Target, the Xcc1710-like domain-containing protein from Piscirickettsia: MQFSRDIIEQKFFIRSFENNTFKINDQSYETSLLVSHDSLTPWQKTQLSELTEEDFKTLSALEVEVILLGTGAKQHFLPFHQQKILLMKGIGIEAMSTHAACKTYNILVAEGRKVAALLLMQ

Starting binder, a nanobody (VHH): QVQLQESGGGLVQPGGSLRLSCAASGFTISDDAMSWVRQAPGEGREWVSSIYFGGSLKYYADSVKGRFTIARDNVKNTLYLLMDSLKSDDTAVYYCARYDYEEFRLGSWGQGTQVTVSS

This is the structural model for those sequences.
């Protein structure tokens, strides 16, 4: 397996998630985040139960193969109805703990896959 | 101490099937990304398949899509590769490997199991 490192293009990698703080490319963030290799935006919600159909419509506009959903300290299930709009666009979604999502995100980005992570601080 | 041990290889005719196993010890297999990698005689290593956290996220090399299935049994701490519709080009030593999250590459490897597909 070959990992590509492009000095001209700096990708977002999550160095750590400790004490409710993400470290991403030498910057610290204390909020939930939506992150991809070339985009990093704050997310206002912290709990899976707060996500709405409008949130999933927003996620469905992303040009990714898969969205990793970090649901906080423990993995929580995502209701099928909320997944439907993503599946119709050919976008997979995988719920897991936020810590696991950070680790999985880094691997998939390093492998050159199109991935986004919605990292909740629940 | 991390250990990975593959088994289930053997001689099989084209079109046949095999199930490879990789017994893991020293870590919990569901907590890591795991891969199958193969090496044919005189060739470099070729990535075959990976499985990630939760077990439903899986990827396959184009050469094996639709024929191979990666799976794991978290109770037995064992990774599997179910191989169907085998071809002579699938002849190789098959290794399971554990991802190294600090170096962002495959780090721990098993000893391998030989798969030979011959007519």
């Amino acid at each position: 397996m070959q990992f590509s490192r492009d000095i001209i293009e700096q990708k977002f990698f999550i160095r750590s998630f400790e004490n409710n703080t993400f470290k991403i490319n030498d910057q610290s963030y204390e909020t939930s985040l939506l992150v991809s290799h070339d985009s990093l935006t704050p997310w206002q919600k912290t709990q899976l139960s707060e996500l709405t159909e409008e949130d999933f419509k927003t996620l469905s506009a992303l040009e990714v193969e898969v969205i990793l959903l970090g649901t906080g300290a423990k993995q929580h299930f995502l209701p099928f109805h909320q997944q439907k709009i993503l599946l119709m666009k050919g976008i997979g979604i995988e719920a897991m703990s936020t810590h696991a999502a950070c680790k999985t995100y880094n691997i998939l980005v390093a492998e050159g896959r199109k991935v986004a992570a919605l990292l909740l601080m629940q | 101490q991390v250990q990975l041990q593959e088994s289930g290889g053997g001689l099989v005719q084209p079109g046949g099937s095999l199930r490879l196993s990789c017994a893991a010890s020293g870590f919990t297999i569901s907590d890591d990304a795991m891969s199958w990698v193969r090496q044919a005689p005189g060739e470099g290593r070729e990535w075959v398949s990976s499985i990630y956290f939760g077990g439903s996220l899986k990827y396959y090399a184009d050469s094996v899509k639709g024929r191979f299935t990666i799976a794991r049994d978290n109770v037995k701490n064992t990774l599997y590769l179910l191989m169907d519709s085998l071809k002579s080009d699938d002849t190789a030593v098959y290794y399971c490997a554990r991802y190294d999250y600090e170096e962002f590459r495959l780090g721990s490897w098993g000893q391998g199991t030989q798969v030979t597909v011959s007519s």

The site centres on a helical stretch of the target, where hydrophobic I107 and L108 lie among K103, T104, N106 and E111. Strand residues such as E94 and M96, and loop residues such as M1, F13, E65 and R113, complete it. Numbering is sequential along each chain, not by an antibody scheme.

All structures here are computational predictions, and the outcomes are computed at their interfaces rather than measured. Each variant mutates the incumbent, the best binder so far.

## Variant 1: position 59

Q: In CDR2, Y59 rests against target L108 and R113. What does Y59->Q do?

A: Predicted affinity falls, and the binder cannot be placed reliably. Glutamine probably cannot replace the broad ring's packing against a leucine and an arginine.

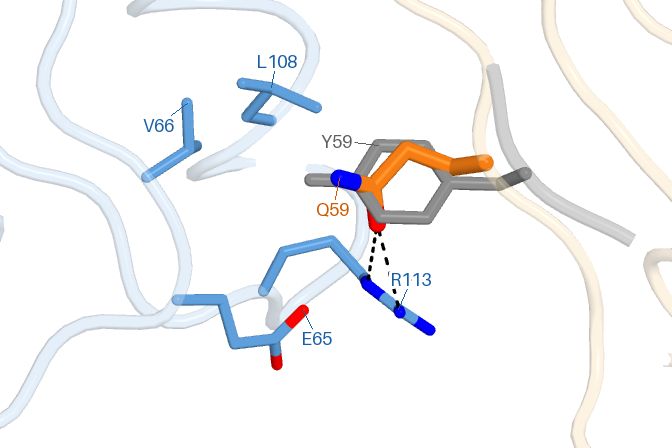
Y59->Q beside target E65, V66, L108 and R113, with the old side chain gray, the new one orange and target residues blue. The close-ups each come from a single predicted structure, whose polar contacts are dashed; the text goes by what most predictions agree on, which may be fewer bonds.

## Variant 2: two tyrosines

Q: Y59 contacts target L108 and R113, while Y99 in CDR3 meets target I107. How does Y59->D/Y99->M fare?

A: It ranks far worse, with no dependable pose. Losing both rings may remove too much packing, but their shares cannot be separated.

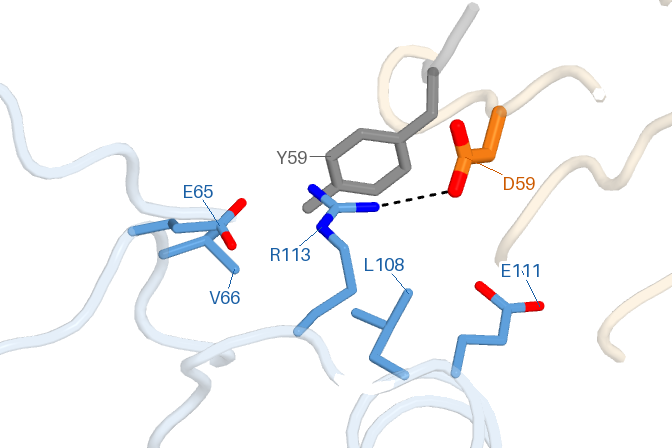
Y59->D near target E65, L108, E111 and R113.

## Variant 3: position 104

Q: F104 in CDR3 lies against target N106. What follows from F104->L?

A: A predicted gain, making this the incumbent. L104 keeps target N106 and adds F13 and A110, although framework W47 loses target M1. The smaller, branched side chain seems to fit this hydrophobic patch better.

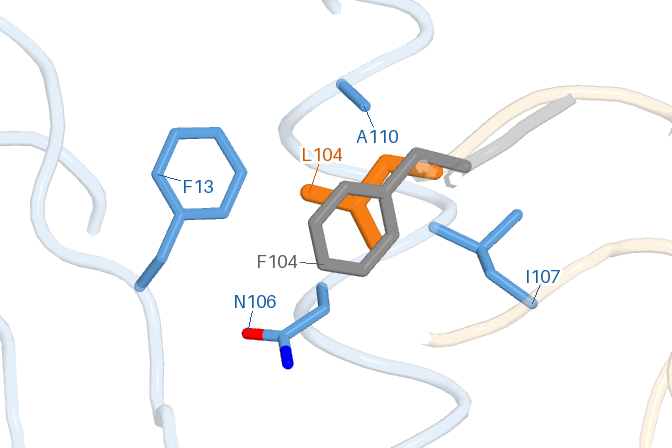
F104->L among target F13, N106, I107 and A110.

## Variant 4: position 99

Q: Y99 touches target I107. What happens when Y99->F removes its hydroxyl?

A: The variant is inferior by the score. F99 keeps target I107 and adds F3, while binder Y52 loses target T104. That loss may outweigh the addition, though the contacts give no clear explanation.

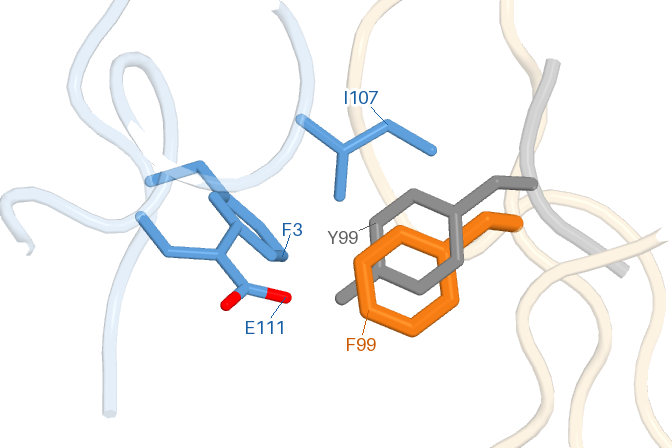
Y99->F with target F3, I107 and E111.

## Variant 5: positions 53, 55 and 99

Q: In CDR2, F53 contacts target A100 and G55 has no consistent partner; Y99 meets target I107. How does F53->P/G55->S/Y99->V compare?

A: Predicted affinity rises, and all three mutations are kept. P53 only grazes the target, S55 meets target M96, and V99 meets target M1. Elsewhere, binder D32 gains a salt bridge to target K103, binder Y101 a hydrogen bond to target N106, and binder L104 contact with target I107. S56 loses its hydrogen bond to target E94. Smaller residues at 53 and 99 may let the loops settle against the helix, but no single mutation can be credited.

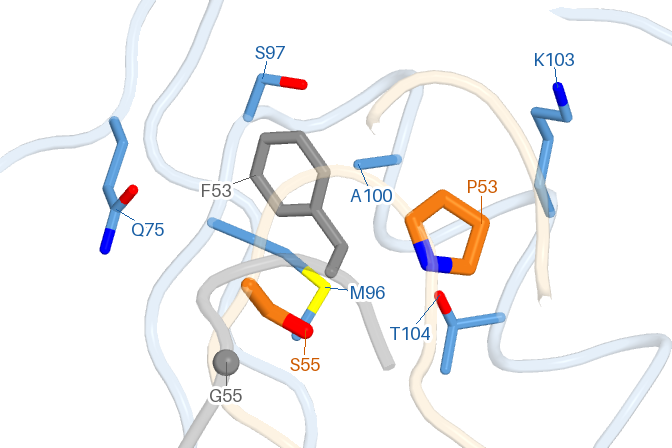
F53->P/G55->S near target M96, A100, K103 and T104.

## Variant 6: positions 52, 99 and 101

Q: Y52 in CDR2 lies across target T104, I107 and L108 and hydrogen-bonds to E111. V99 touches target M1. Y101 in CDR3 contacts target K103 and I107 and hydrogen-bonds to N106 and the I14 backbone. What does Y52->L/V99->Y/Y101->F do?

A: It brings a large predicted loss and an uncertain pose. The missing hydroxyls and the added bulk at 99 could each contribute.

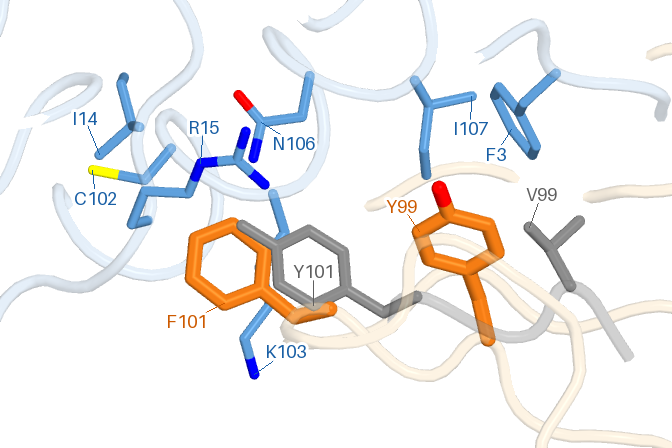
V99->Y/Y101->F with target I14, K103, N106 and I107.

## Variant 7: leucine at 59

Q: Y59 spans target L108 and R113. What is the effect of Y59->L?

A: Predicted affinity falls sharply. L59 retains only target R113, while binder Y52 loses packing with target E111 and binder L104 with target I107. Hydrophobicity alone appears insufficient without the ring's reach.

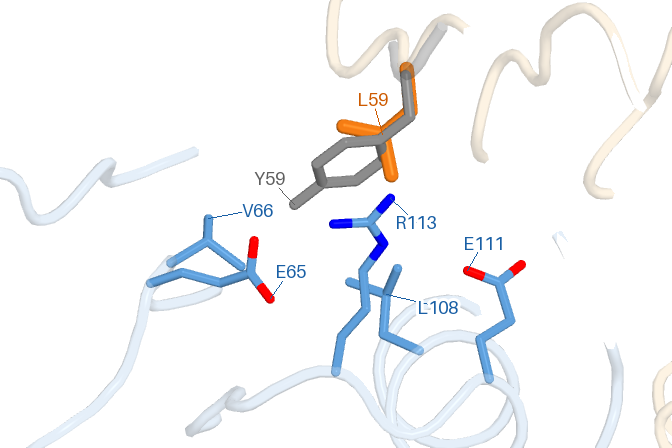
Y59->L beside target L108, E111 and R113.

## Variant 8: positions 59 and 99

Q: With Y59 on target L108 and R113, and V99 on target M1, how does Y59->D/V99->Y rank?

A: It ranks far worse. D59 forms a salt bridge with target R113 but sits near the like charge of E111. Y99 meets target I107, and binder Y52 and L104 both lose packing. Repulsion and lost contacts plausibly outweigh the salt bridge.

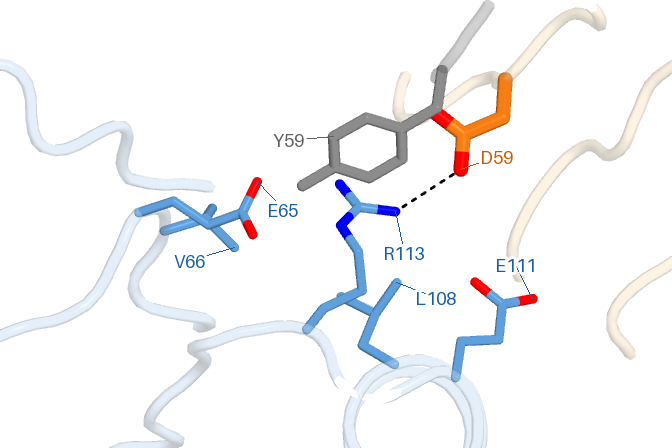
Y59->D with target E65, L108, E111 and R113.

## Variant 9: two serines

Q: S30 in CDR1 makes no lasting target contact, and S56 in CDR2 just brushes target E94. What comes of S30->N/S56->N?

A: The pair is expected to enhance affinity and joins the incumbent. N30 still has no regular partner and N56 still only brushes target E94, so the contacts do not explain the result.

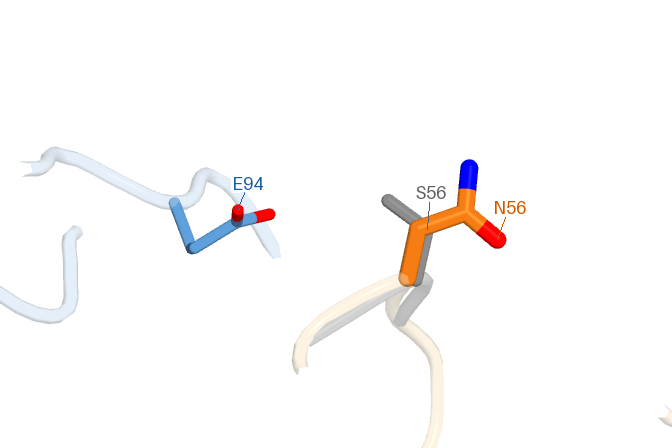
S56->N beside target E94.

## Variant 10: positions 35, 57 and 59

Q: S35 in CDR1 has no stable target contact, and L57 in CDR2 touches target E94 and L108. Y59, still on target L108 and R113, now also hydrogen-bonds to E65. What about S35->G/L57->G/Y59->V?

A: It is far inferior by the score, and its placement is unreliable. Shortening two CDR2 side chains probably uncovers target L108, and the glycines may loosen the binder.

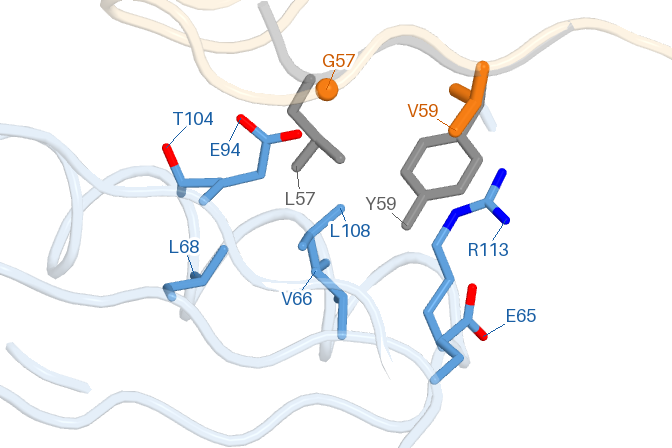
L57->G/Y59->V, laid onto the earlier design's pose, near target E65, E94, L108 and R113.

## Variant 11: leucine at 52

Q: Y52 covers target T104, I107 and L108 and hydrogen-bonds to E111. What does Y52->L do alone?

A: It is expected to reduce affinity. L52 keeps target T104, I107 and L108 and adds M1, but loses E111. Neighbouring contacts shift too, yet the likeliest cause is that leucine has no hydroxyl to offer the carboxylate.

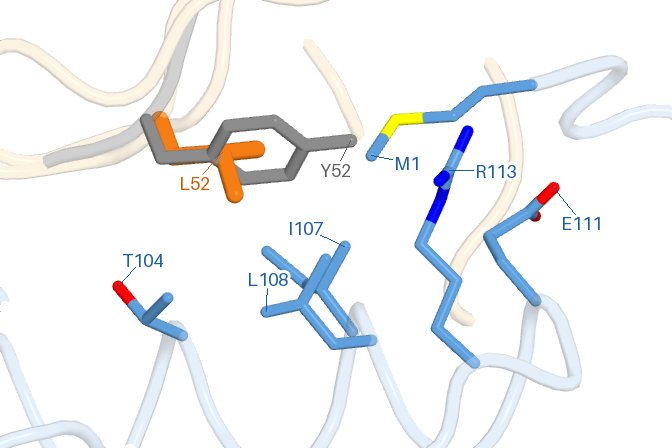
Y52->L among target M1, T104, I107, L108 and E111.

## Variant 12: positions 35 and 53

Q: S35 lacks a regular target partner, and P53 skims target M96, A100, K103 and T104. How does S35->L/P53->N fare?

A: The predicted loss is large. N53 hydrogen-bonds to target T104, L35 finds no steady partner, and binder Y59 loses target L108. Either extra bulk at 35 or the loss of proline's rigidity might displace CDR2.

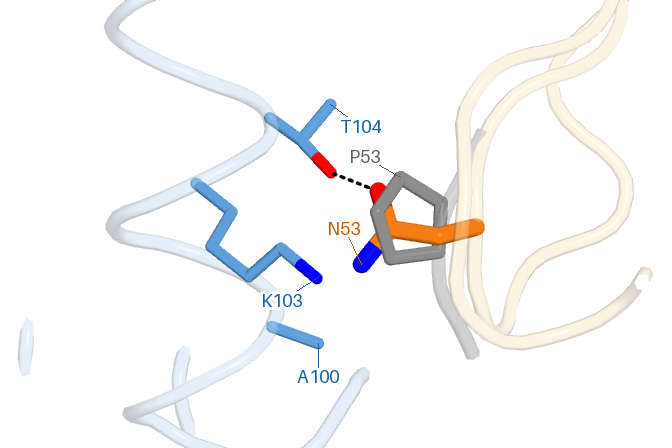
P53->N near target A100, K103 and T104.

## Variant 13: neighbours in CDR3

Q: Y101 leans on target K103 and hydrogen-bonds to N106 and the I14 backbone, while binder E102 has no persistent contact. What does Y101->S/E102->D do?

A: It ranks better and becomes the incumbent. S101 touches target I107, D102 grazes target F13, and binder L57 loses target L108. The tyrosine's hydrogen bonds appear dispensable here, but the contacts do not reveal why the pair helps.

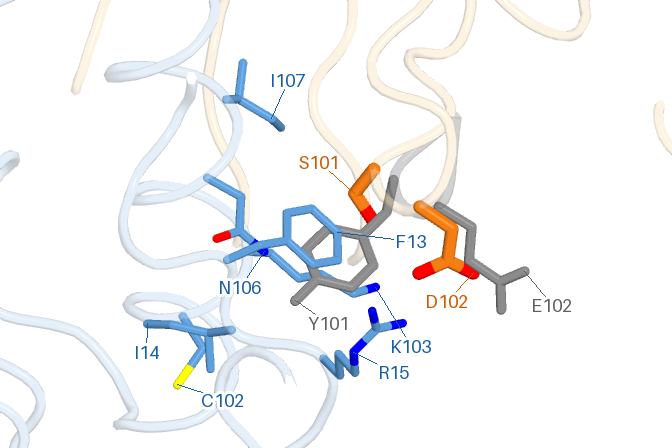
Y101->S/E102->D with target F13, I14, K103, N106 and I107.

## Variant 14: positions 35 and 52

Q: S35 now lightly touches target M1, and Y52 still engages target T104, I107, L108 and E111. What follows from S35->I/Y52->R?

A: Predicted affinity falls steeply, and no trustworthy pose emerges. Arginine could in principle pair with target E111 but may suit the hydrophobic surface poorly. I35 could also contribute.

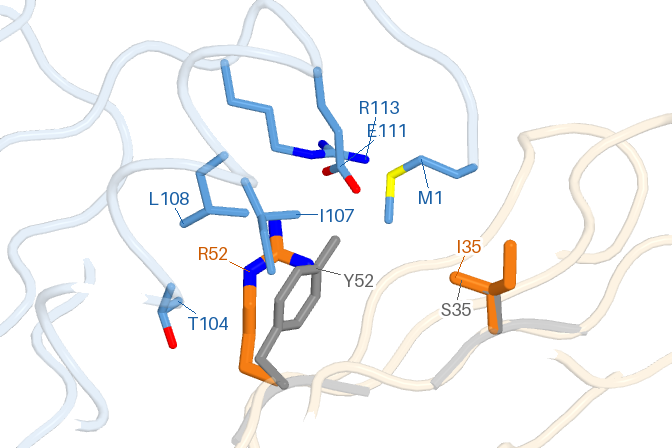
S35->I/Y52->R, laid onto the earlier design's pose, with target M1, I107, L108 and E111.

## Variant 15: positions 55 and 106

Q: S55 contacts target M96, and L106 in CDR3 contacts target M1. How does S55->A/L106->W compare?

A: It ranks worse. The A55 backbone hydrogen-bonds to target E94, W106 keeps target M1, and binder P53 gains packing with target M96 and A100. However, binder Y52 loses target I107, which may matter more.

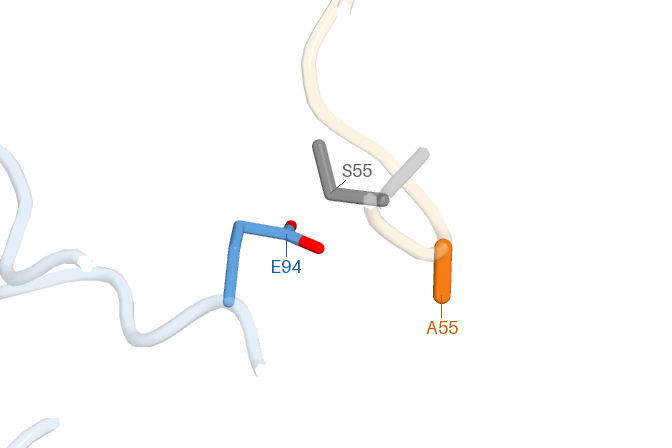
S55->A beside target E94, with the old binder laid onto the new pose.

## Variant 16: arginine at 52

Q: Y52 sits on target T104, I107 and L108, bonded to E111. What does Y52->R do by itself?

A: It is expected to reduce affinity greatly, and the pose is again uncertain. Arginine is thus damaging even without I35, probably because a flexible, charged chain cannot reproduce the ring's fit.

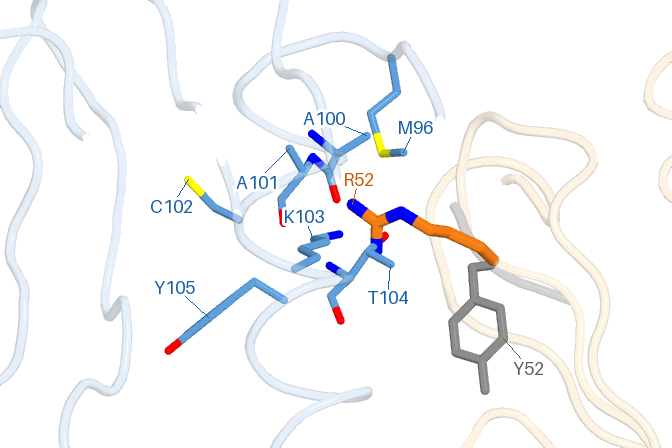
Y52->R, laid onto the earlier design's pose, with target M96, A100, K103 and T104.

## Variant 17: positions 53 and 59

Q: P53 now rests on target K103. Y59 contacts target L108 and R113 and hydrogen-bonds to E65. What about P53->Y/Y59->W?

A: This variant is far inferior by the score. W59 preserves the tyrosine's contacts, while Y53 meets target M96 and A100 and binder S55 loses target M96. Larger rings may strain CDR2, but the contacts hardly explain so large a change.

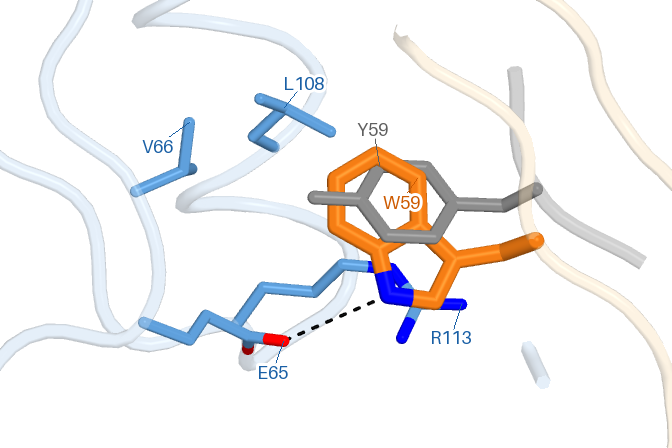
Y59->W beside target E65, V66, L108 and R113.

## Variant 18: positions 33 and 50

Q: A33 in CDR1 grazes target I107, and S50 in CDR2 grazes target M1. What does A33->L/S50->K do?

A: Predicted affinity is about unchanged, so the incumbent stays. The pose shifts, with L33 against target I107 and K50 forming a salt bridge to target E111. The salt bridge to target K103 passes from binder D32 to D31, and binder W47 loses target M1, a contact the incumbent had regained. Gains and losses seem to cancel.

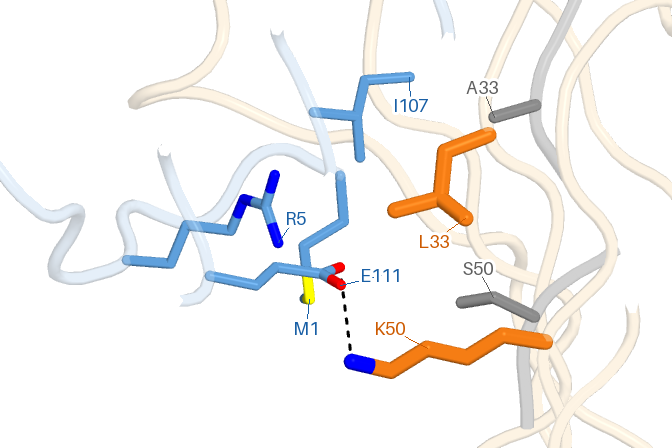
A33->L/S50->K with target M1, R5, I107 and E111.

## What the predictions favor

The best design is variant 13: QVQLQESGGGLVQPGGSLRLSCAASGFTINDDAMSWVRQAPGEGREWVSSIYPGSNLKYYADSVKGRFTIARDNVKNTLYLLMDSLKSDDTAVYYCARVDSDELRLGSWGQGTQVTVSS

It carries S30->N/F53->P/G55->S/S56->N/Y99->V/Y101->S/E102->D/F104->L, ranks far better than the start, and has a confidently predicted interface.

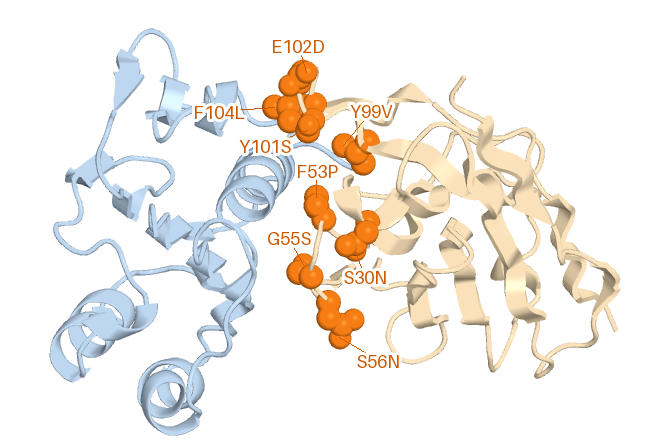
The final complex, with the target pale blue, the binder pale orange and side chains that differ from the start as orange spheres.

The predictions favor two CDR2 tyrosines that combine packing with a hydrogen bond. Y52 covers target T104, I107 and L108 and bonds to E111, while Y59 lies on target L108 and R113 and bonds to E65. In CDR3, they prefer leucine to phenylalanine at 104, against target F3, F13, N106, I107 and A110.

Around this core, acidic D32 pairs with target K103, L57 rests on target E94, and hydrophobic W47, V99 and L106 gather at target M1. Compact residues at binder positions 53, 55, 99 and 101 rank well, although each arrives alongside other mutations.

The predictions argue against charged or non-aromatic replacements at 52 and 59 and, less certainly, against enlarging 53 and 59 together. They also caution against trading packing on the target helix for a new salt bridge or hydrogen bond.